Engineer: The target is a lumazine-binding protein with this sequence: MSTETNQDHVLLLKVWEDYCDGIYSGDVGKLERIFHPASSMFFNRDKSIVVVPISEYFSIVANREAPAASGAARREKLISLSVPSPDNAVLTATILIAGKSYTDQLALIKENDRWLIVAKTYHLDSVAEA

The starting design is this 79-residue minibinder: SKPRQGYTFTLNPDGKGVSVQKNGPPDPNETEEEKEQDKTFIALVSLYMIRQNKRDEEEDAEEEDEEILAKLLAFVASK

Folding the sequences together gives this model.
Amino acid sequence: MSTETNQDHVLLLKVWEDYCDGIYSGDVGKLERIFHPASSMFFNRDKSIVVVPISEYFSIVANREAPAASGAARREKLISLSVPSPDNAVLTATILIAGKSYTDQLALIKENDRWLIVAKTYHLDSVAEA
Amino acid sequence: SKPRQGYTFTLNPDGKGVSVQKNGPPDPNETEEEKEQDKTFIALVSLYMIRQNKRDEEEDAEEEDEEILAKLLAFVASK
Repeated sequence: MSTETNQDHVLLLKVWEDYCDGIYSGDVGKLERIFHPASSMFFNRDKSIVVVPISEYFSIVANREAPAASGAARREKLISLSVPSPDNAVLTATILIAGKSYTDQLALIKENDRWLIVAKTYHLDSVAEA
Repeated sequence: SKPRQGYTFTLNPDGKGVSVQKNGPPDPNETEEEKEQDKTFIALVSLYMIRQNKRDEEEDAEEEDEEILAKLLAFVASK
């Protein structure tokens, strides 16, 4: 039995929970603890890749109204969690938050005893009408 | 060093089941007790994913997700 491997999956689920909670509450401190400082987010805008360094994302989160402030519904769905090696993981999920539905992919690497998001790619799937 | 053979968990398209694949080669030294403990672990992670997927249909599903995660943490800590 690989207790350390089972612990890695549980640690990754905790990162997933902190990711969801950090976004919902606008908690930059929580997000800073789970993202590697050199990480970036990547998405397609008008057929081109946009790169947002994670520090810029944290500024966006800090300067917007948190979804929790308006009591917005939150719906998170973990689609896939894969740990193919001792220090690499990939997580795919959908998140509905503040009327927007996203598909996220998170790449994670274990550093010491902490799993950190080193890259996020995402797609805005839909925007709810008012 | 012990073999590091994590899993890939994938929520099935209907949202009612989880496909699980063990990554890497089998561990020839795995005991029957370890196999049983892994089955329990796999069931708990799979249940977490299924329950989280159902959150829109049940108002208290979010509390159940946290409860399942707590059981996972306790399960791993008991080892």

Where do they meet?

Analyst: The binder's first strand pairs with the target strand running from Ile79 to Val83. Its two helices lie against the target's N-terminal helix, and its loops reach target Arg75 and Pro86. The structures and outcomes are all computed, so each verdict reflects a prediction rather than an experiment.

Engineer: Would changing binder lysine 79 to leucine hurt its grip on the target?

Analyst: No, predicted binding holds steady. Either side chain rests against target Thr3 from the binder's tail, which suggests the charge matters little there. The starting design remains the current lead.

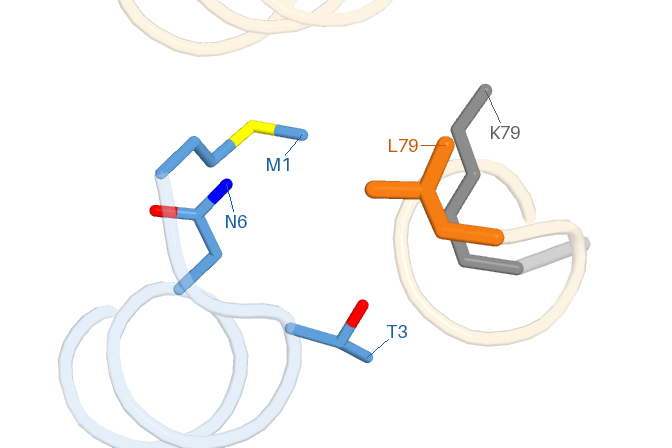
Lysine 79 to leucine, with the old side chain gray, the new one orange, and target Met1, Thr3 and Asn6 blue. Here and below, any dashes link polar atoms that lie close in one sampled model; the text goes by what most predictions agree on, which may be fewer bonds.

Engineer: Does asparagine 23 to tyrosine make a better or a worse binder?

Analyst: Neither; it is predicted to stay comparable. This loop position still touches target Pro84 but loses its hydrogen bond to the Val83 backbone. Binder Tyr7 also loses a backbone bond to target His9, while binder Arg4 gains a hydrogen bond to target Thr5, perhaps compensating. The mutation is not kept.

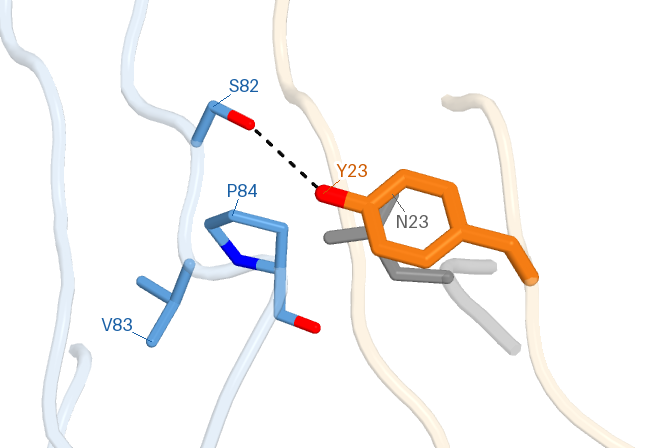
Asparagine 23 to tyrosine, beside target Ser82, Val83 and Pro84.

Engineer: Is binding preserved with glutamine 52 to asparagine?

Analyst: Yes, essentially preserved in the prediction. The shorter amide, in the first helix, still hydrogen bonds to target Trp16, though it gives up packing against Trp16 and Glu76 and a bond to the Leu78 backbone. The current lead stays.

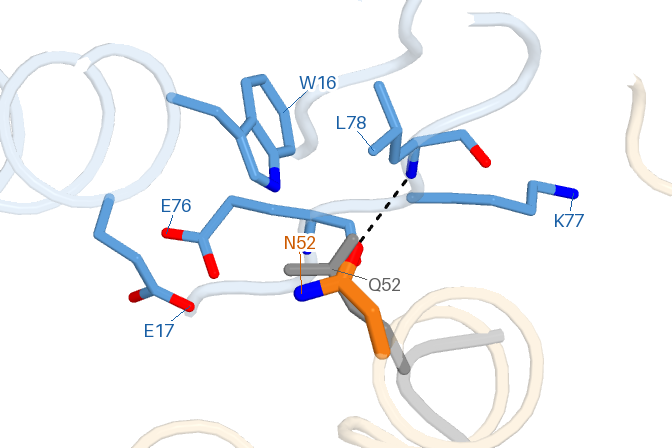
Glutamine 52 to asparagine, with target Trp16, Glu76 and Leu78.

Engineer: Would arginine 4 to tryptophan weaken the interaction?

Analyst: No, it is predicted to improve it. From its loop, arginine touches only target Pro86. Tryptophan lies along Val83 through Pro86, reaches Thr5 and hydrogen bonds to the Val83 backbone. Its broad ring probably suits this proline-containing target loop. This variant becomes the current lead.

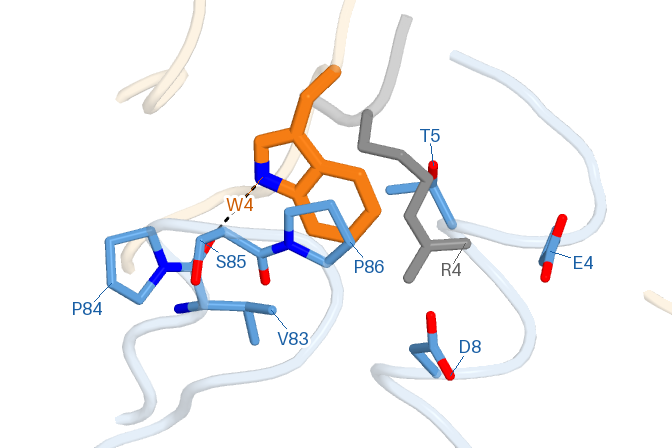
Arginine 4 to tryptophan, with target Thr5 and Val83 through Pro86.

Engineer: Is the binder better or worse with phenylalanine 41 to isoleucine?

Analyst: Neither; modelled binding is comparable. This first-helix residue keeps target Asn6 and loses His9, so a smaller hydrophobic group seems tolerated. The current lead retains phenylalanine.

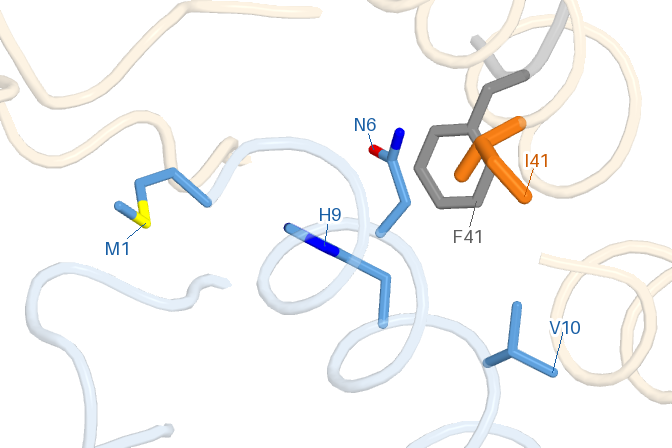
Phenylalanine 41 to isoleucine, near target Asn6, His9 and Val10.

Engineer: Does binding hold up with methionine 49 to arginine?

Analyst: No, predicted binding falls sharply. Methionine, in the first helix, sits against target Leu78. With arginine there is no reliable model of the complex, so its contacts are unknown, but a charge at a hydrophobic contact is a plausible cause. Methionine stays.

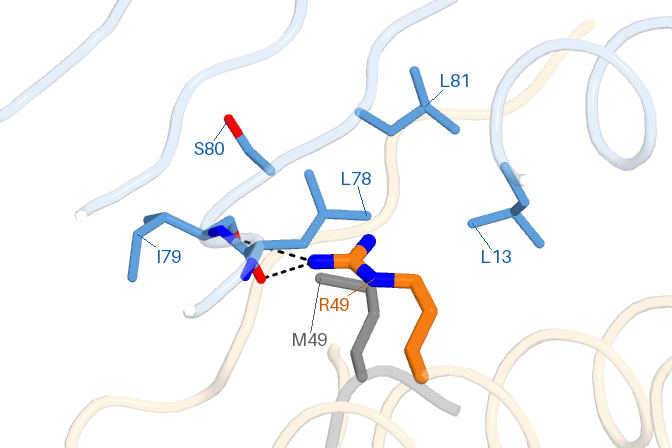
Methionine 49 to arginine, with target Leu13, Leu78 and Leu81.

Engineer: Would combining tryptophan 4 to histidine, glutamine 5 to proline and aspartate 38 to tryptophan hurt the grip?

Analyst: Yes, it is predicted to weaken it greatly. Beforehand, binder Trp4 covers the target loop around Pro84, while its neighbor Gln5 and first-helix Asp38 touch target Met1. Afterward, the binder cannot be placed with confidence. Losing the large ring at position 4 may contribute, but no mutation is isolated, and none is kept.

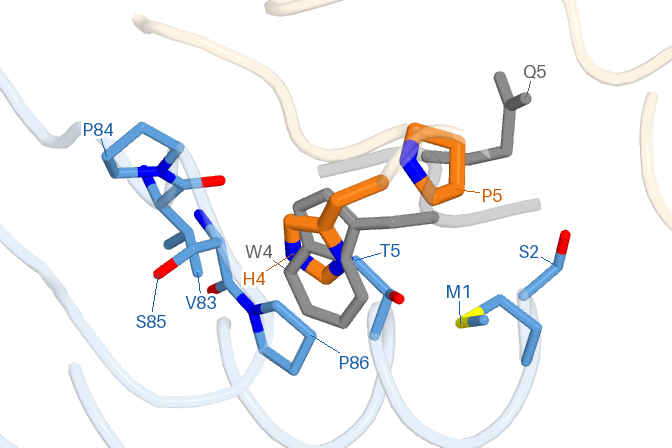
Tryptophan 4 to histidine and glutamine 5 to proline, with target Met1, Thr5 and Val83 through Pro86.

Engineer: Does asparagine 53 to alanine give a better or a worse binder?

Analyst: A better one, by prediction. Both residues touch target Lys77 from the first helix, and elsewhere binder Leu69 loses contact with target Lys14. The contacts do not explain the gain, although alanine generally favors helices. The mutation joins the current lead.

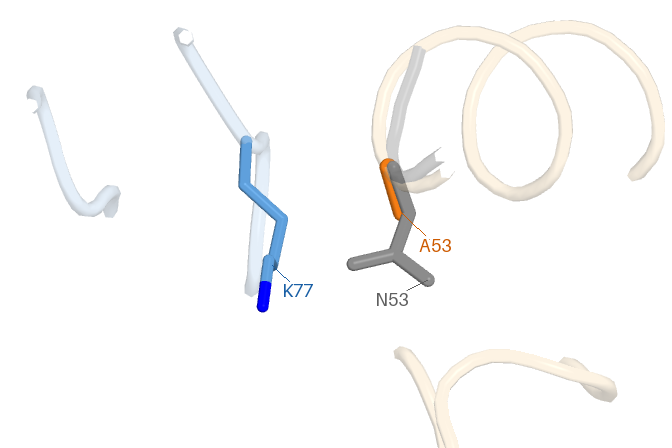
Asparagine 53 to alanine, beside target Lys77.

Engineer: Is binding preserved with aspartate 56 to glycine?

Analyst: Preserved and improved, in the prediction. Aspartate forms a salt bridge with target Arg75, whereas glycine makes no lasting target contact. Binder Phe41, however, gains target Val10. A more flexible loop might let the first helix settle differently. Glycine is carried forward.

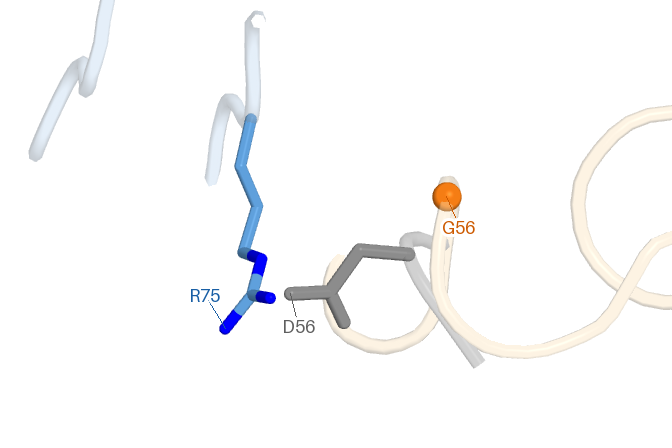
Aspartate 56 to glycine, beside target Arg75.

Engineer: Would leucine 11 to phenylalanine, asparagine 23 to aspartate and arginine 55 to glutamate together weaken binding?

Analyst: Yes, predicted binding is far weaker. Strand position 11 keeps its pairing with target Ile79, but binder Asp23 lacks the bond to the target Val83 backbone. At loop position 55, a salt bridge with target Glu76 gives way to neighboring negative charges, despite a new contact with target Arg75. Repulsion is a reasonable suspect, though untested alone. The current lead is unchanged.

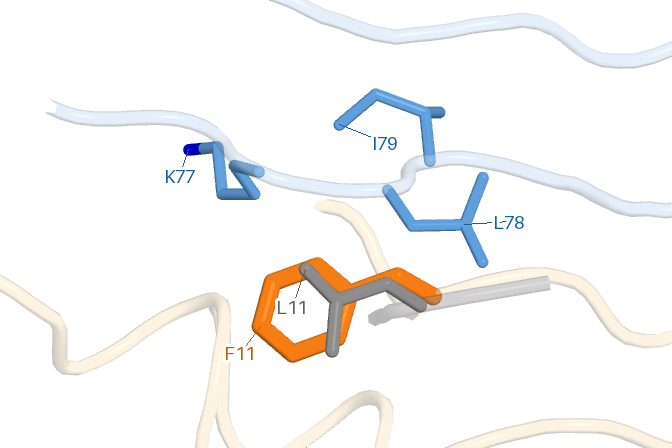
Leucine 11 to phenylalanine, with target Lys77, Leu78 and Ile79.

Engineer: Is the binder better or worse with phenylalanine 41 to glutamine plus leucine 73 to glutamate?

Analyst: Better, as modelled. Glutamine replaces the ring's packing with a mix of packing and hydrogen bonds, reaching the target backbone at Asn6, Asp8, His9 and Val10. In the second helix, position 73 trades contact with target Val10 for a salt bridge to Lys14. Binder Trp4 also shifts, gaining target Asn6, Asp8 and a bond to the Ser85 backbone while leaving Pro84. Both mutations enter the current lead, with the credit unresolved.

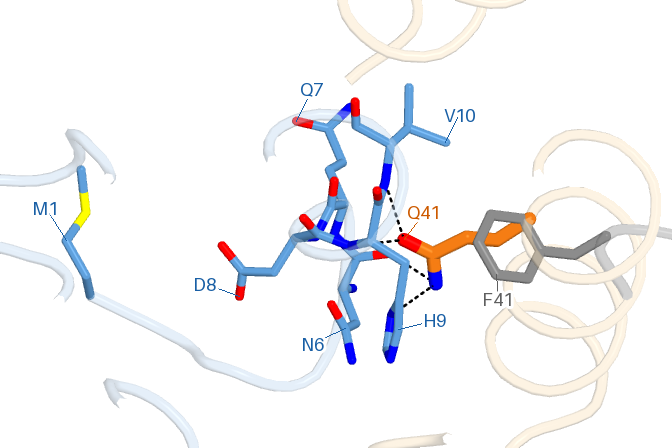
Phenylalanine 41 to glutamine, with target Met1 and Asn6 through Val10.

Engineer: Is binding maintained with phenylalanine 9 to leucine?

Analyst: No, it is predicted to drop. The binder strand still pairs with target Leu81, but packing against His9 disappears, suggesting that the aromatic ring matters. Binder Tyr48 and Arg55 also lose their polar links to target Glu17, and binder Trp4 loses its bond to target Ser85. Phenylalanine stays.

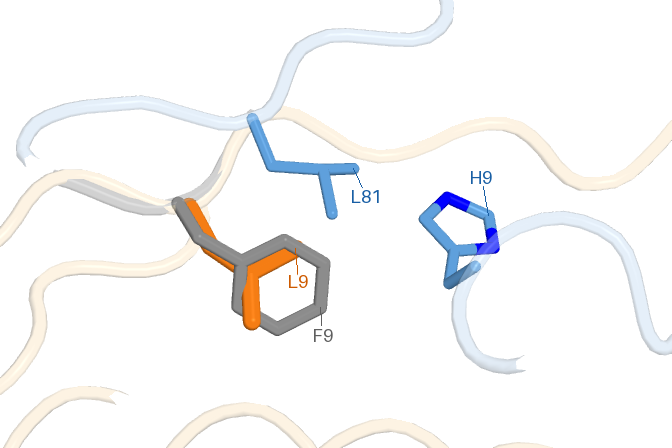
Phenylalanine 9 to leucine, with target His9 and Leu81.

Engineer: Would glutamine 41 to phenylalanine, aspartate 65 to threonine and lysine 79 to glutamine hurt the grip?

Analyst: No, they are predicted to improve it. Phenylalanine gives up glutamine's hydrogen bonds and rests on target Asn6, His9 and Val10. Second-helix position 65, previously without steady contact, grazes target Glu17, and position 79 remains marginal. Binder Gln5 and Tyr7 gain target Met1. No single mutation earns the credit, but glutamine's bonds appear dispensable. This variant becomes the current lead.

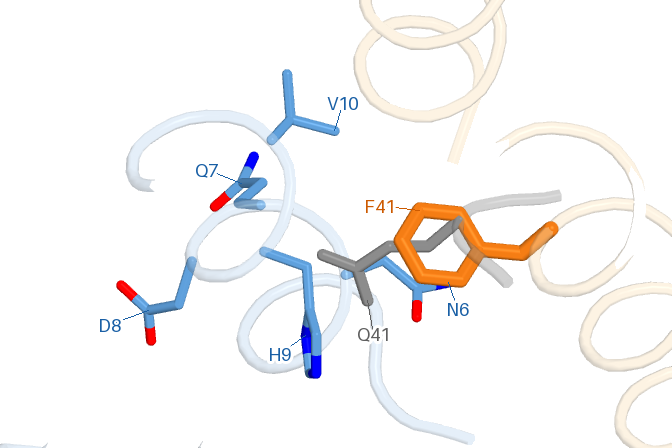
Glutamine 41 to phenylalanine, with target Asn6 through Val10.

Engineer: Do lysine 22 to glutamine, tyrosine 48 to arginine and arginine 55 to tyrosine make a better or a worse binder?

Analyst: A worse one, by prediction. Position 22, in the second strand, has no stable target contact either way. First-helix Tyr48 lies against target Leu13, Trp16 and Glu17 and hydrogen bonds to Glu17, whereas arginine only skims them. Position 55 swaps its salt bridge, by now with target Glu17, for contact with Arg74 and Glu76. A looser fit on the target helix may be responsible. None is kept.

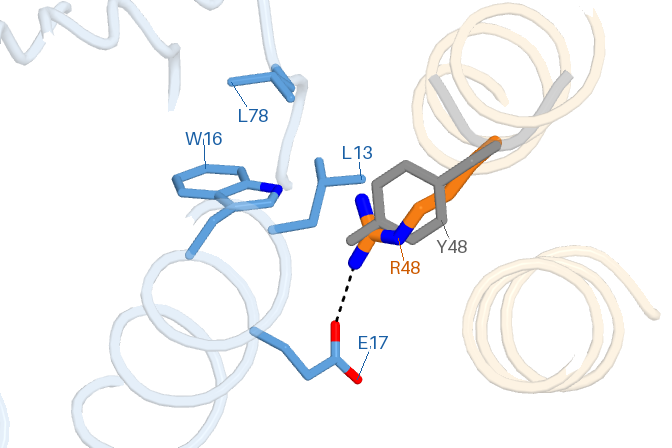
Tyrosine 48 to arginine, with target Leu13, Trp16 and Glu17.

Engineer: Is binding preserved with glutamine 52 to phenylalanine, glutamate 57 to tyrosine and leucine 69 to tyrosine?

Analyst: Yes, predicted binding is essentially unchanged. Position 52 exchanges hydrogen bonds for packing against target Trp16, Glu17, Cys20 and Glu76. Loop position 57 turns a faint contact with target Arg75 into a hydrogen bond, and second-helix position 69 moves from target Leu13 to Val10 while keeping Lys14. Binder Tyr48 loses target Trp16 and Glu17, possibly cancelling the gains. The current lead stays.

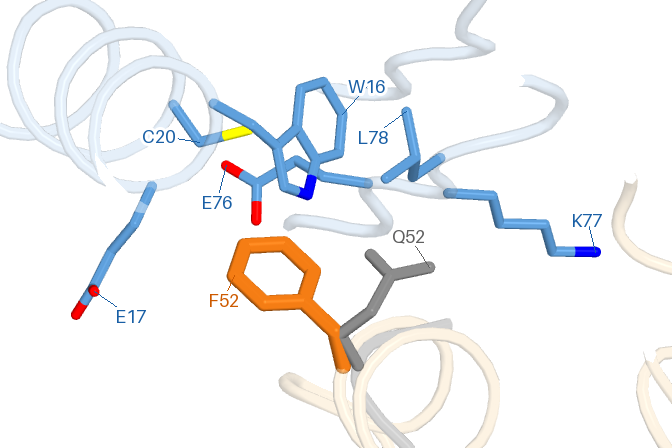
Glutamine 52 to phenylalanine, with target Trp16, Glu17, Cys20 and Glu76.

Engineer: Would leucine 69 to methionine weaken binding?

Analyst: No, it is expected to hold steady. Both hydrophobic side chains meet target Leu13 and Lys14. Binder Arg55 loses its salt bridge to target Glu17, and binder Glu73 its packing against target Lys14, at no evident cost. Leucine is retained.

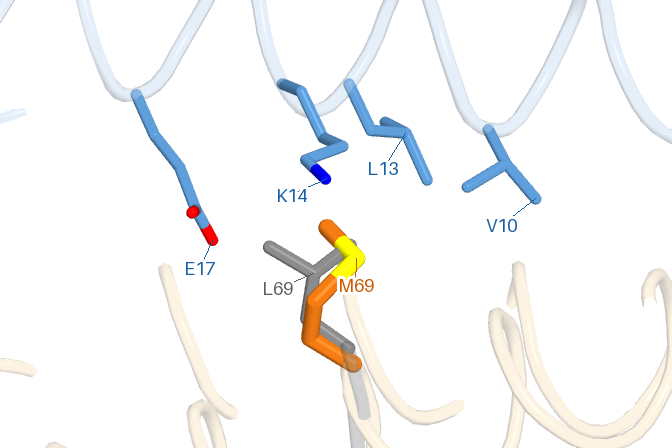
Leucine 69 to methionine, near target Leu13 and Lys14.

Engineer: Is the binder better or worse with tyrosine 7 to glutamate, tyrosine 48 to phenylalanine and leucine 69 to lysine?

Analyst: Far worse, as predicted. Strand position 7 keeps target Met1 but loses its backbone bonds to His9 and Val83. Without the hydroxyl, position 48 cannot hydrogen bond to target Glu17, and it also leaves Trp16. Position 69 gives up target Leu13 and Lys14 and merely brushes Glu17. Strand pairing and helix packing both seem to suffer, so the blame cannot be divided. The variant is set aside.

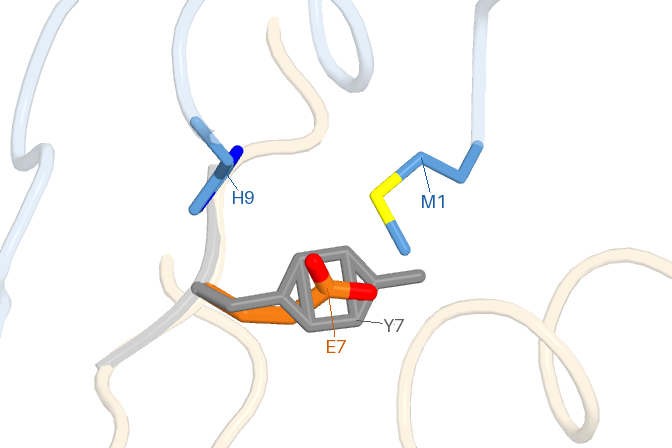
Tyrosine 7 to glutamate, with target Met1 and His9.

Engineer: Which design ranks best overall?

Analyst: The one carrying Trp4, Ala53, Gly56, Thr65, Glu73 and Gln79, with Phe41 restored. Its predicted binding is far better than the start's, and its interface is modelled with confidence. Its sequence is: SKPWQGYTFTLNPDGKGVSVQKNGPPDPNETEEEKEQDKTFIALVSLYMIRQAKRGEEEDAEEETEEILAKLEAFVASQ

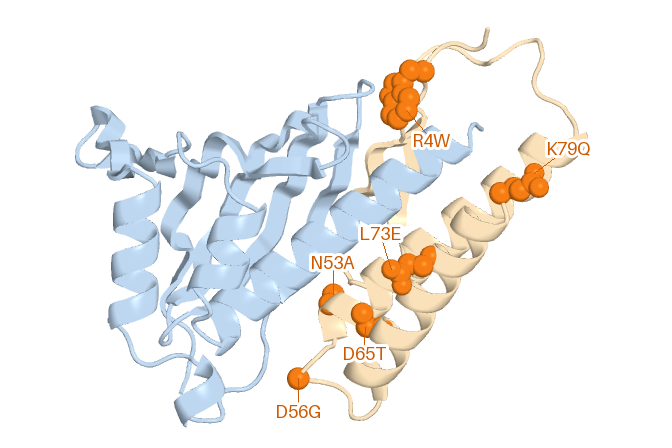
The final complex, with the target pale blue, the binder pale orange and side chains that differ from the start as orange spheres.

Engineer: What does this target want from a binder?

Analyst: The predictions favor a binder strand whose Tyr7, Phe9 and Leu11 pair with target Val83, Leu81 and Ile79, with an aromatic ring at position 9 against target His9. They also favor tryptophan at position 4, spread over the target's Pro84 to Pro86 loop.

In the binder helices, the favored arrangement has hydrophobic Met49 on target Leu78, Tyr48 across target Leu13, Trp16 and Glu17, and leucine or methionine at 69 against target Leu13 and Lys14. Glutamate at 73 complements target Lys14, though it is never tested alone. Small residues do well at binder positions 53 and 56, while 41, 52 and 79 tolerate several chemistries.

The predictions argue against arginine at binder position 49 and leucine at 9. Less certainly, because the mutations come in groups, they disfavor charges at 7, 48 and 69 and an acid at 55 near target Glu76.